The target is the flagellar protein FliT from Enterobacterales: MDNDVMALIDELLISNAKLRQQANAGEWDVFLDESVAYTMGMRTLCDIDLSQLAQHNKTSVSARLATLLENDALLTRAIQGRLSTISTELSAMRKTSSVAKSYTAV

The starting binder is a nanobody, numbered sequentially along its chain: QVQLQESGGGLVQPGGSLRLSCAASGFTFSSHVMYWVRQAPEKGLEWVSTIFAKSGSAYYKDSVKGRFTVSRDNAKNTLYLQMNSLKPEDAAQYYCARAGWSEDSLSPDFYRGQGTQVTVSS

Modelled complex:
């Protein structure tokens, strides 16, 4: 039975929504802690051969997966926006020290 | 009070083998998906393997496929990782983990033990 795959996707959908909320609110300590579970679940899901699912589950899994992939892209965008802000701040700090010269050397 | 305790790490030569164990208590082990993760110097936590509770299906990071085997003994509340053909890049602190999301909890549903060290050197 494919209930494990369905449960994993449902958990990932919940986790993604909470991570996006945390990223948008700037709650990075909580975000980092909870992103470990999300990342492990997403890596697991990428390794599952979904072509082996029972036919009656394929439509439901496909719909959930499509939503998850859209939400993962939204999460990635939220992270990139915050990383850009952090990188700008770190870059400014690093330009006043020798460590910054090593990091930013081209 | 979820408790996970890893053991079985050590020093091996390249090509050697180790079997890690994880003793679980404080929760219904047989109902939870379990994970192995590892952390090497200079790197964050890295997913290694997943084993599902119900089906017992196992999944692996590409670089360890064919060399590592995850298993569980639900009667003993124990998770295992058999590691064969070990490489220097496998050297890390290994953790077993229970992860998931609880809708009625404000804290993350991620638990791991203290880990066990695997060192691979010639």

Every structure and outcome described here comes from computational prediction, and none has been measured.

The first trial is F to Y at position 52, in the binder's CDR2. The bottom line is far poorer predicted binding. In the starting design, our initial template, F52 rests against the target's D4, L8, T44 and I48, whereas the tyrosine variant cannot be placed reliably. The only addition is a hydroxyl, which suggests that this largely nonpolar patch lacks either room or a hydrogen-bond partner for it.

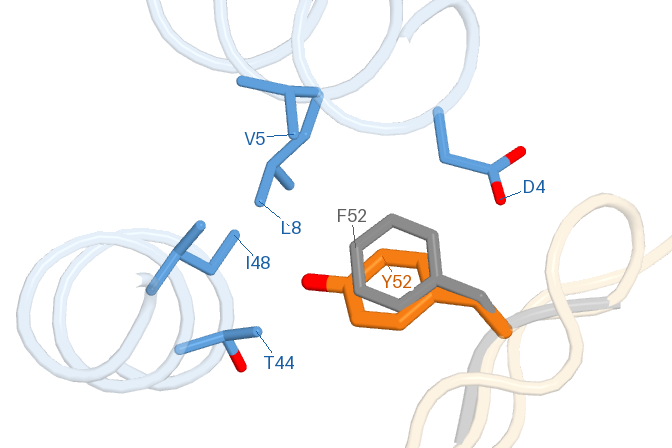
F to Y at position 52 is overlaid on the template's pose, with the old side chain gray, the new one orange and target residues D4, V5, L8, T44 and I48 blue. Each close-up shows one of several predicted models, with close polar atoms joined by dashes; the description keeps to bonds found in a majority of the models.

With E to D at position 103, in CDR3, predicted binding is essentially unaffected. E103 lies against target I14, while the shorter aspartate finds no steady partner. Binder W47 also loses its contact with target T44, and binder Y60 its backbone hydrogen bond to target D47. These contacts appear dispensable here, and the template stays as it is.

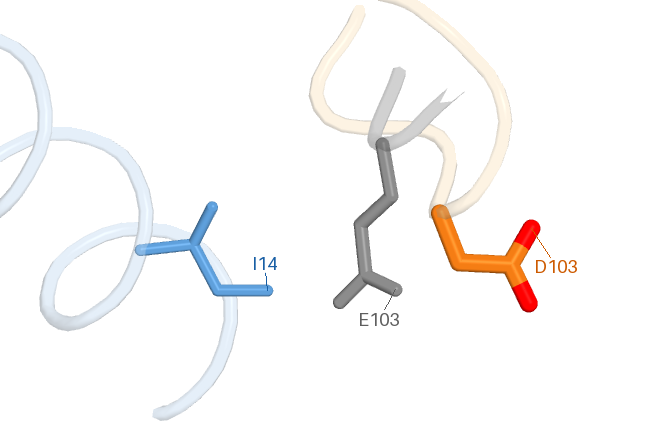
E to D at position 103 is shown with target I14.

The variant with S to D at position 55, in CDR2, is predicted to lose much of the template's binding strength. S55 hydrogen-bonds to target D4 through both its backbone and its side chain. With aspartate, no dependable binding arrangement emerges, plausibly because a hydrogen-bond donor has become a negative charge facing another.

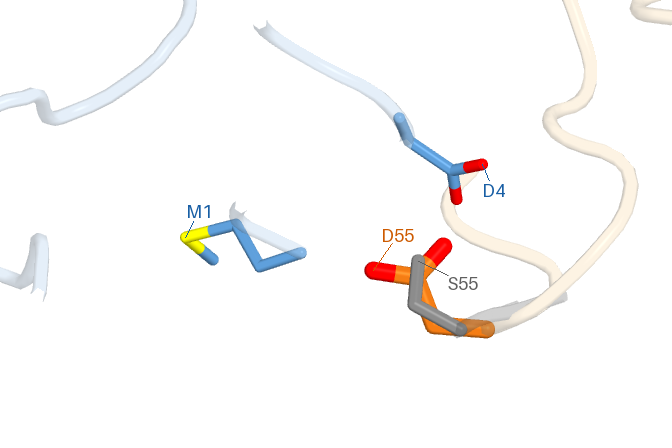
S to D at position 55 is shown with target M1 and D4.

Replace V with N at position 33, in CDR1, and predicted binding is enhanced. Neither residue makes a steady contact with the target, and elsewhere binder E103 lets go of target I14, so the contacts do not explain the gain. N33 is carried forward in the template.

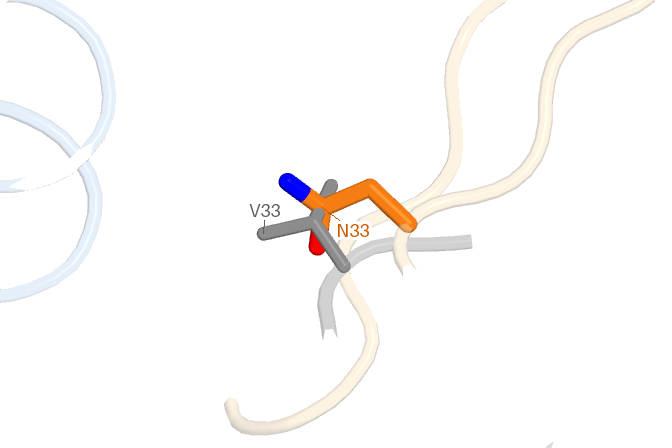
V to N at position 33 is shown, with no target residue near enough to draw.

For S to H at position 55, the verdict is much poorer predicted binding. The template's serine hydrogen-bonds to target D4, but the histidine variant has no convincing position on FliT. Histidine can also donate a hydrogen bond, so the trouble may be the bulk of its ring.

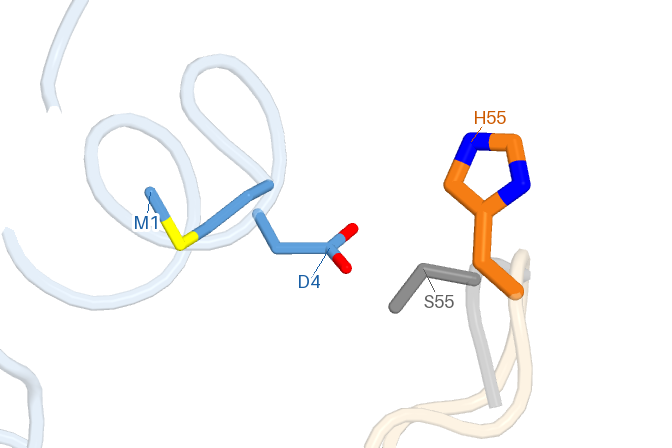
S to H at position 55 appears beside target M1 and D4.

As for Y to R at position 59, in CDR2, modelled binding improves. The tyrosine leans on the target's T44, D47 and I48. Arginine keeps the T44 and I48 contacts and adds hydrogen bonds to the backbone of T44 and C46, where a target helix gives way to a loop. Such helix ends often expose carbonyl oxygens, which probably suit a long, positively charged donor. Elsewhere, binder S57 meets target M1 and binder F110 leaves target M40. R59 joins the template.

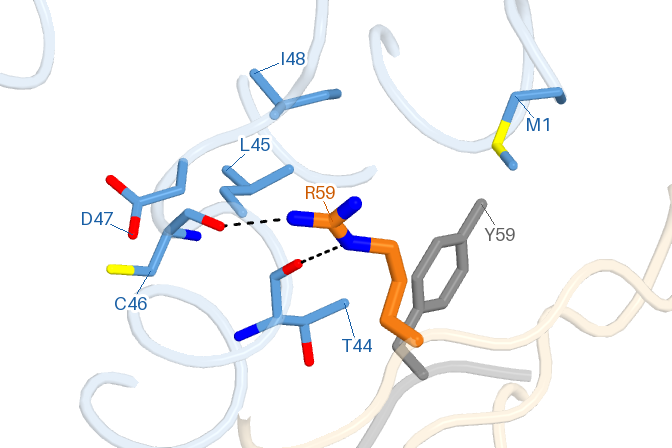
Y to R at position 59 is shown with target M1, T44, L45, C46, D47 and I48.

On this template, F to Y at position 52 weakens the predicted interaction greatly. F52 sits against target D4, L8 and T44, and with tyrosine the binder's placement again becomes uncertain. N33 and R59 apparently do not offset the cost of the hydroxyl.

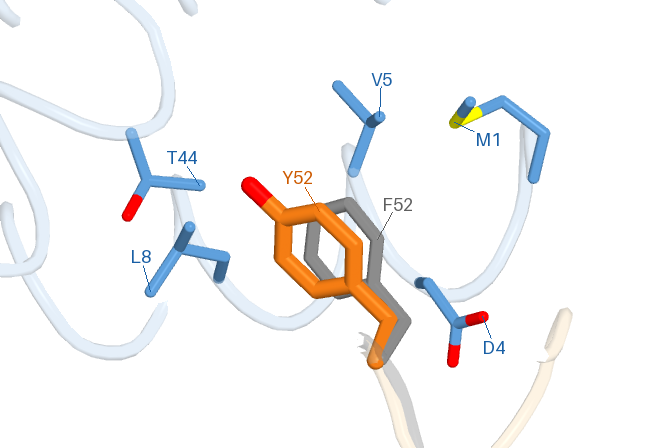
F to Y at position 52 is overlaid on the template's pose, with target M1, D4, V5, L8 and T44.

The next trial revisits S to H at position 55, and expected binding is sharply diminished. The serine now hydrogen-bonds to the backbone of target M1 as well as to D4. Histidine leaves no trustworthy complex, consistent with a ring being too large for this close polar fit.

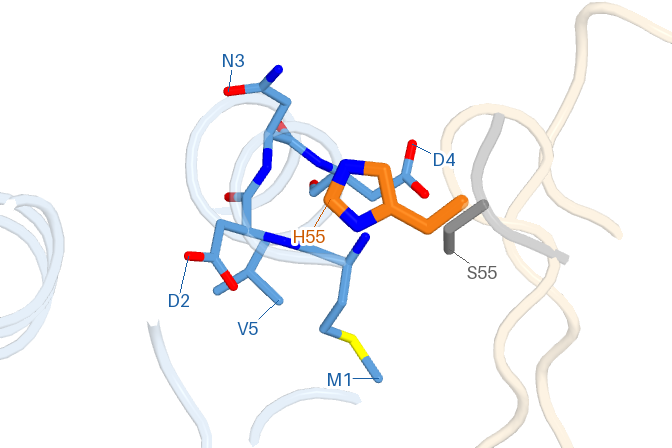
S to H at position 55 is overlaid on the template's pose, with target M1 through V5.

The result of S to Y at position 55 is far poorer computed binding. Where serine bonds to target M1 and D4, the tyrosine variant gives no reliable arrangement to inspect. A hydroxyl alone is seemingly not enough, since tyrosine holds its own much farther from the backbone.

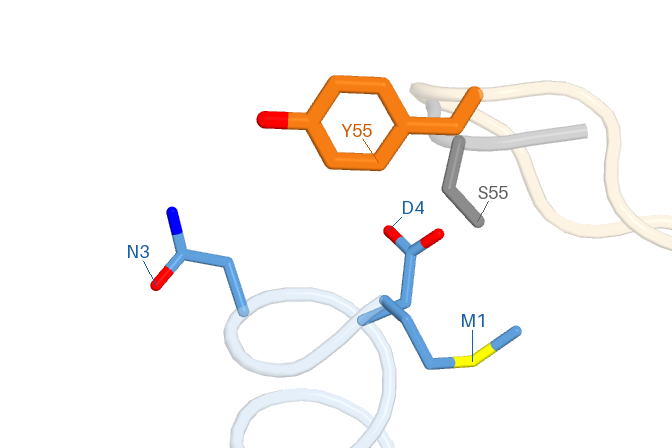
S to Y at position 55 is shown with target M1, N3 and D4.

With S to L at position 55, predicted binding suffers heavily. Leucine only grazes target M1 and D4, and serine's hydrogen bonds to them are gone. Taken with aspartate, histidine and tyrosine, this suggests that the site needs a side chain that is both small and able to donate a hydrogen bond. The template keeps S55.

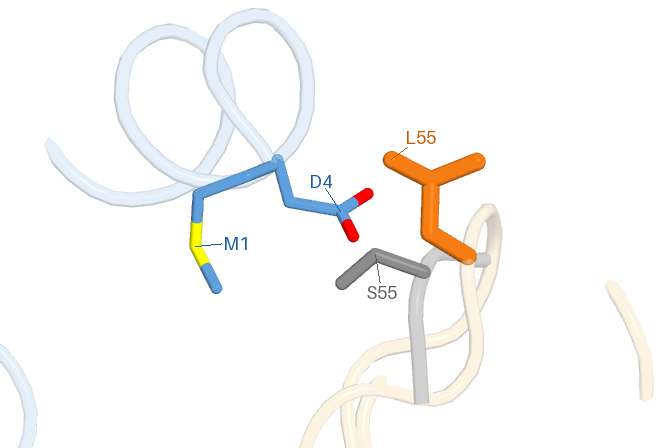
S to L at position 55 appears with target M1 and D4.

The variant with L to G at position 106, in CDR3, gains predicted binding strength over the template. Leucine has no steady target contact, and glycine merely brushes target K18. So faint a contact explains little, though removing the side chain may let the loop take a more favorable shape. G106 is carried forward.

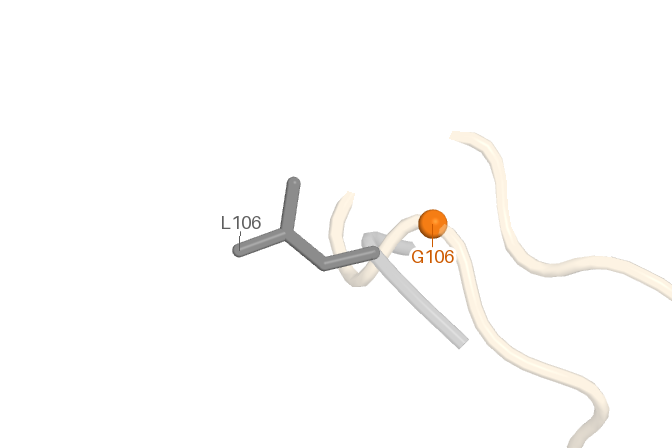
L to G at position 106 is shown, with no target residue close enough to include.

Replace G with E at position 106, and modelled binding is diminished. One might expect glutamate to pair with target K18, which glycine lightly touches, but it makes no lasting target contact. Binder W101 gains a contact with target S15, evidently without making up the difference.

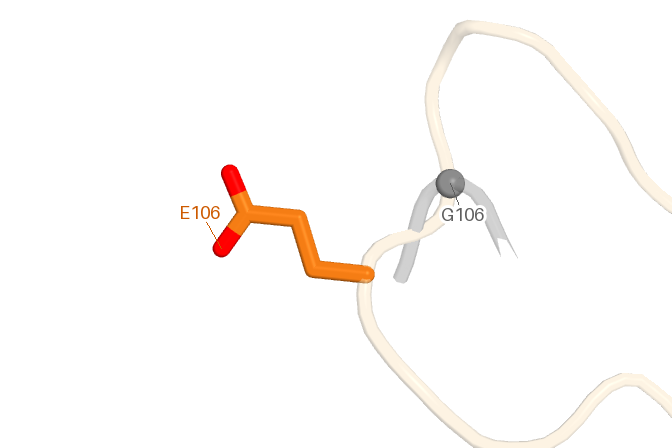
G to E at position 106 is shown, with no target residue within drawing range.

The bottom line on K to H at position 54, in CDR2, is far poorer predicted binding. K54 hydrogen-bonds through its backbone to target D4, and the histidine variant cannot be positioned with confidence. A backbone bond does not by itself explain a side-chain preference. Lysine's positive charge may complement the acidic target surface nearby, or the ring may disturb the loop.

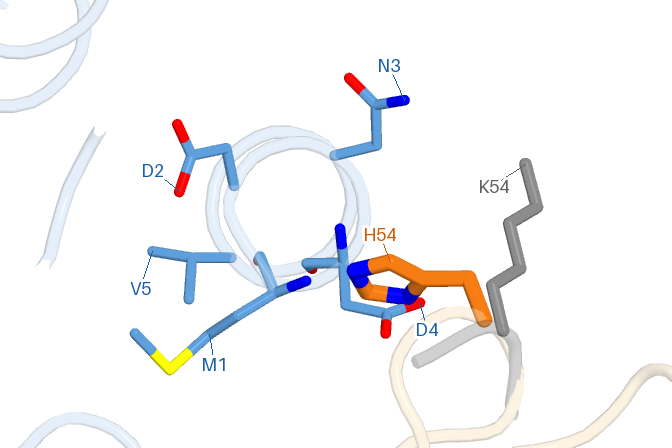
K to H at position 54 is overlaid on the template's pose, with target M1 through V5.

In the case of G to T at position 106, computed binding suffers. Glycine's light touch on target K18 disappears, binder R59 loses its hydrogen bond to the target's T44 backbone, and binder P108 parts from target E34. There are gains too: target D47 contacts binder R59 and forms a salt bridge with binder K65, and binder W101 reaches target S15. Still, leucine, glutamate and threonine all rank below glycine, which points to a need for flexibility or minimal bulk here.

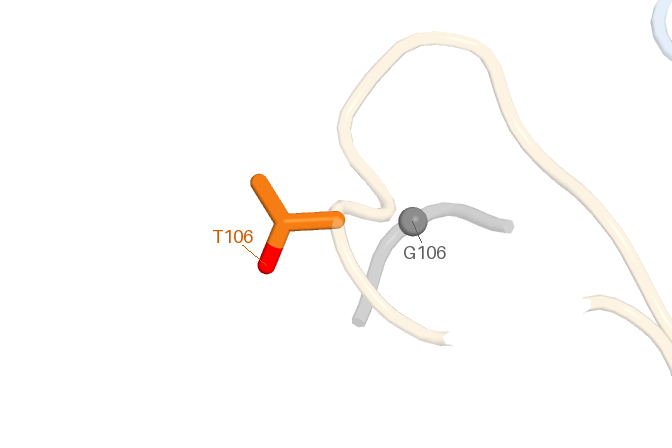
G to T at position 106 is shown, with no target residue near enough to draw.

The variant with S to R at position 57, in CDR2, roughly keeps the template's predicted binding strength. Both side chains lie against target M1. Binder F52 now touches M1 too, binder W101 meets target S15, and the backbone of binder G106 hydrogen-bonds to target K18. Added contacts need not make a better design, and the template retains S57.

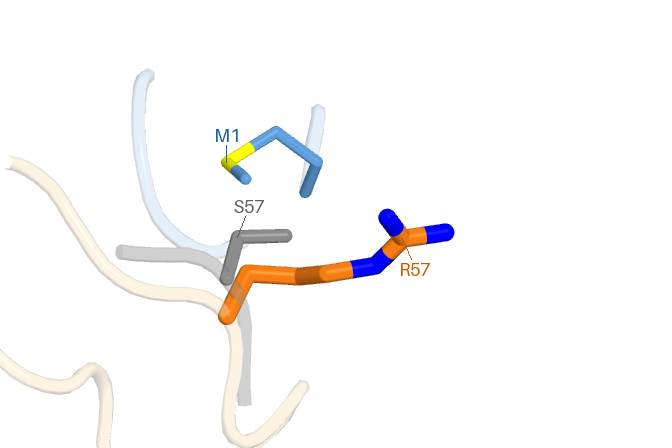
S to R at position 57 is shown with target M1.

When F to Y at position 52 is tried with G106 in place, predicted binding is greatly diminished. Phenylalanine nestles against target D4, V5, L8 and T44, while tyrosine once more leaves the complex unresolved. The same result on different templates argues for a local mismatch.

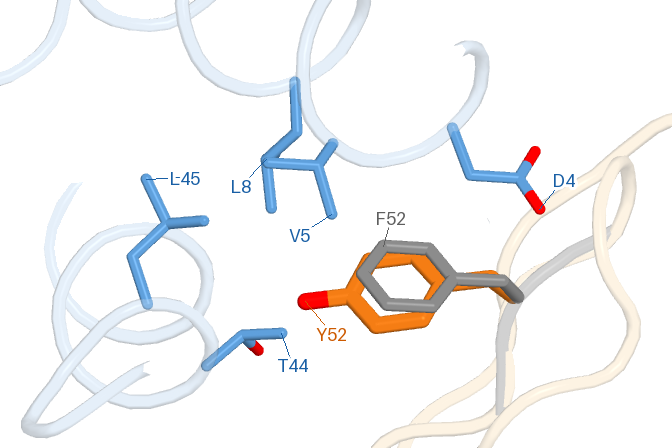
F to Y at position 52 is overlaid on the template's pose, with target D4, V5, L8, T44 and L45.

For S to D at position 55 on this template, the verdict is far poorer expected binding. Serine touches target M1 and holds D4 through backbone and side-chain hydrogen bonds, whereas the aspartate variant has no credible placement. Repulsion from D4 remains a likely contributor.

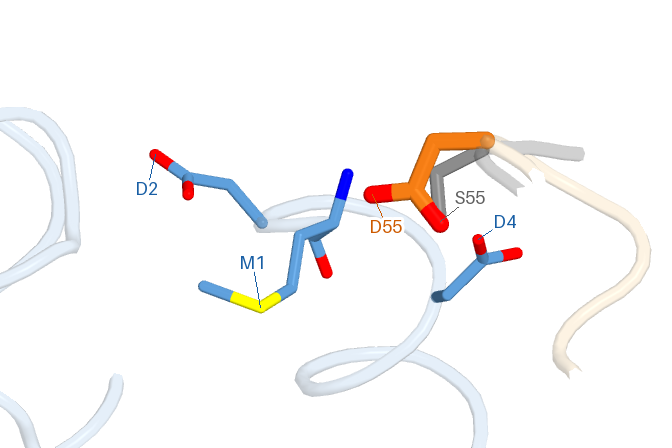
S to D at position 55 is shown with target M1, D2 and D4.

The best design in the series combines three replacements: V to N at position 33, Y to R at position 59 and L to G at position 106. It is predicted to bind far better than the start, and its interface is modelled with confidence.

Its sequence is: QVQLQESGGGLVQPGGSLRLSCAASGFTFSSHNMYWVRQAPEKGLEWVSTIFAKSGSARYKDSVKGRFTVSRDNAKNTLYLQMNSLKPEDAAQYYCARAGWSEDSGSPDFYRGQGTQVTVSS

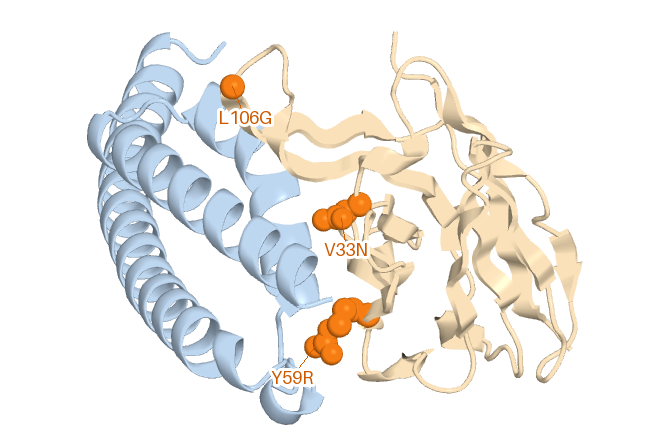
The whole final complex is shown with the target pale blue, the binder pale orange and the side chains that differ from the start as orange spheres.

Against FliT, the predictions favor a closely fitted CDR2. At binder position 52 they prefer phenylalanine's unadorned ring, set against target D4, V5, L8 and T44. At 55 they prefer a small hydrogen-bond donor, serine, facing target D4, with lysine beside it at 54. At 59 they favor arginine, which reaches the target backbone at T44 and C46. Asparagine at 33 and glycine at 106 also help, for reasons the contacts leave open.

The rest of the modelled interface is untested by these trials. Binder Y35, V37 and W47 offer aromatic and nonpolar surfaces to target M40, and binder T50 hydrogen-bonds to target T44. In CDR3, W101 covers target E11, I14 and K18, while A99, P108 and F110 meet target A37, E34 and V36 respectively.

The predictions tolerate aspartate at binder position 103 and arginine at 57 without rewarding either. They weigh against leucine, glutamate or threonine at 106, and most heavily against tyrosine at 52, histidine at 54, and acidic or bulky side chains at 55.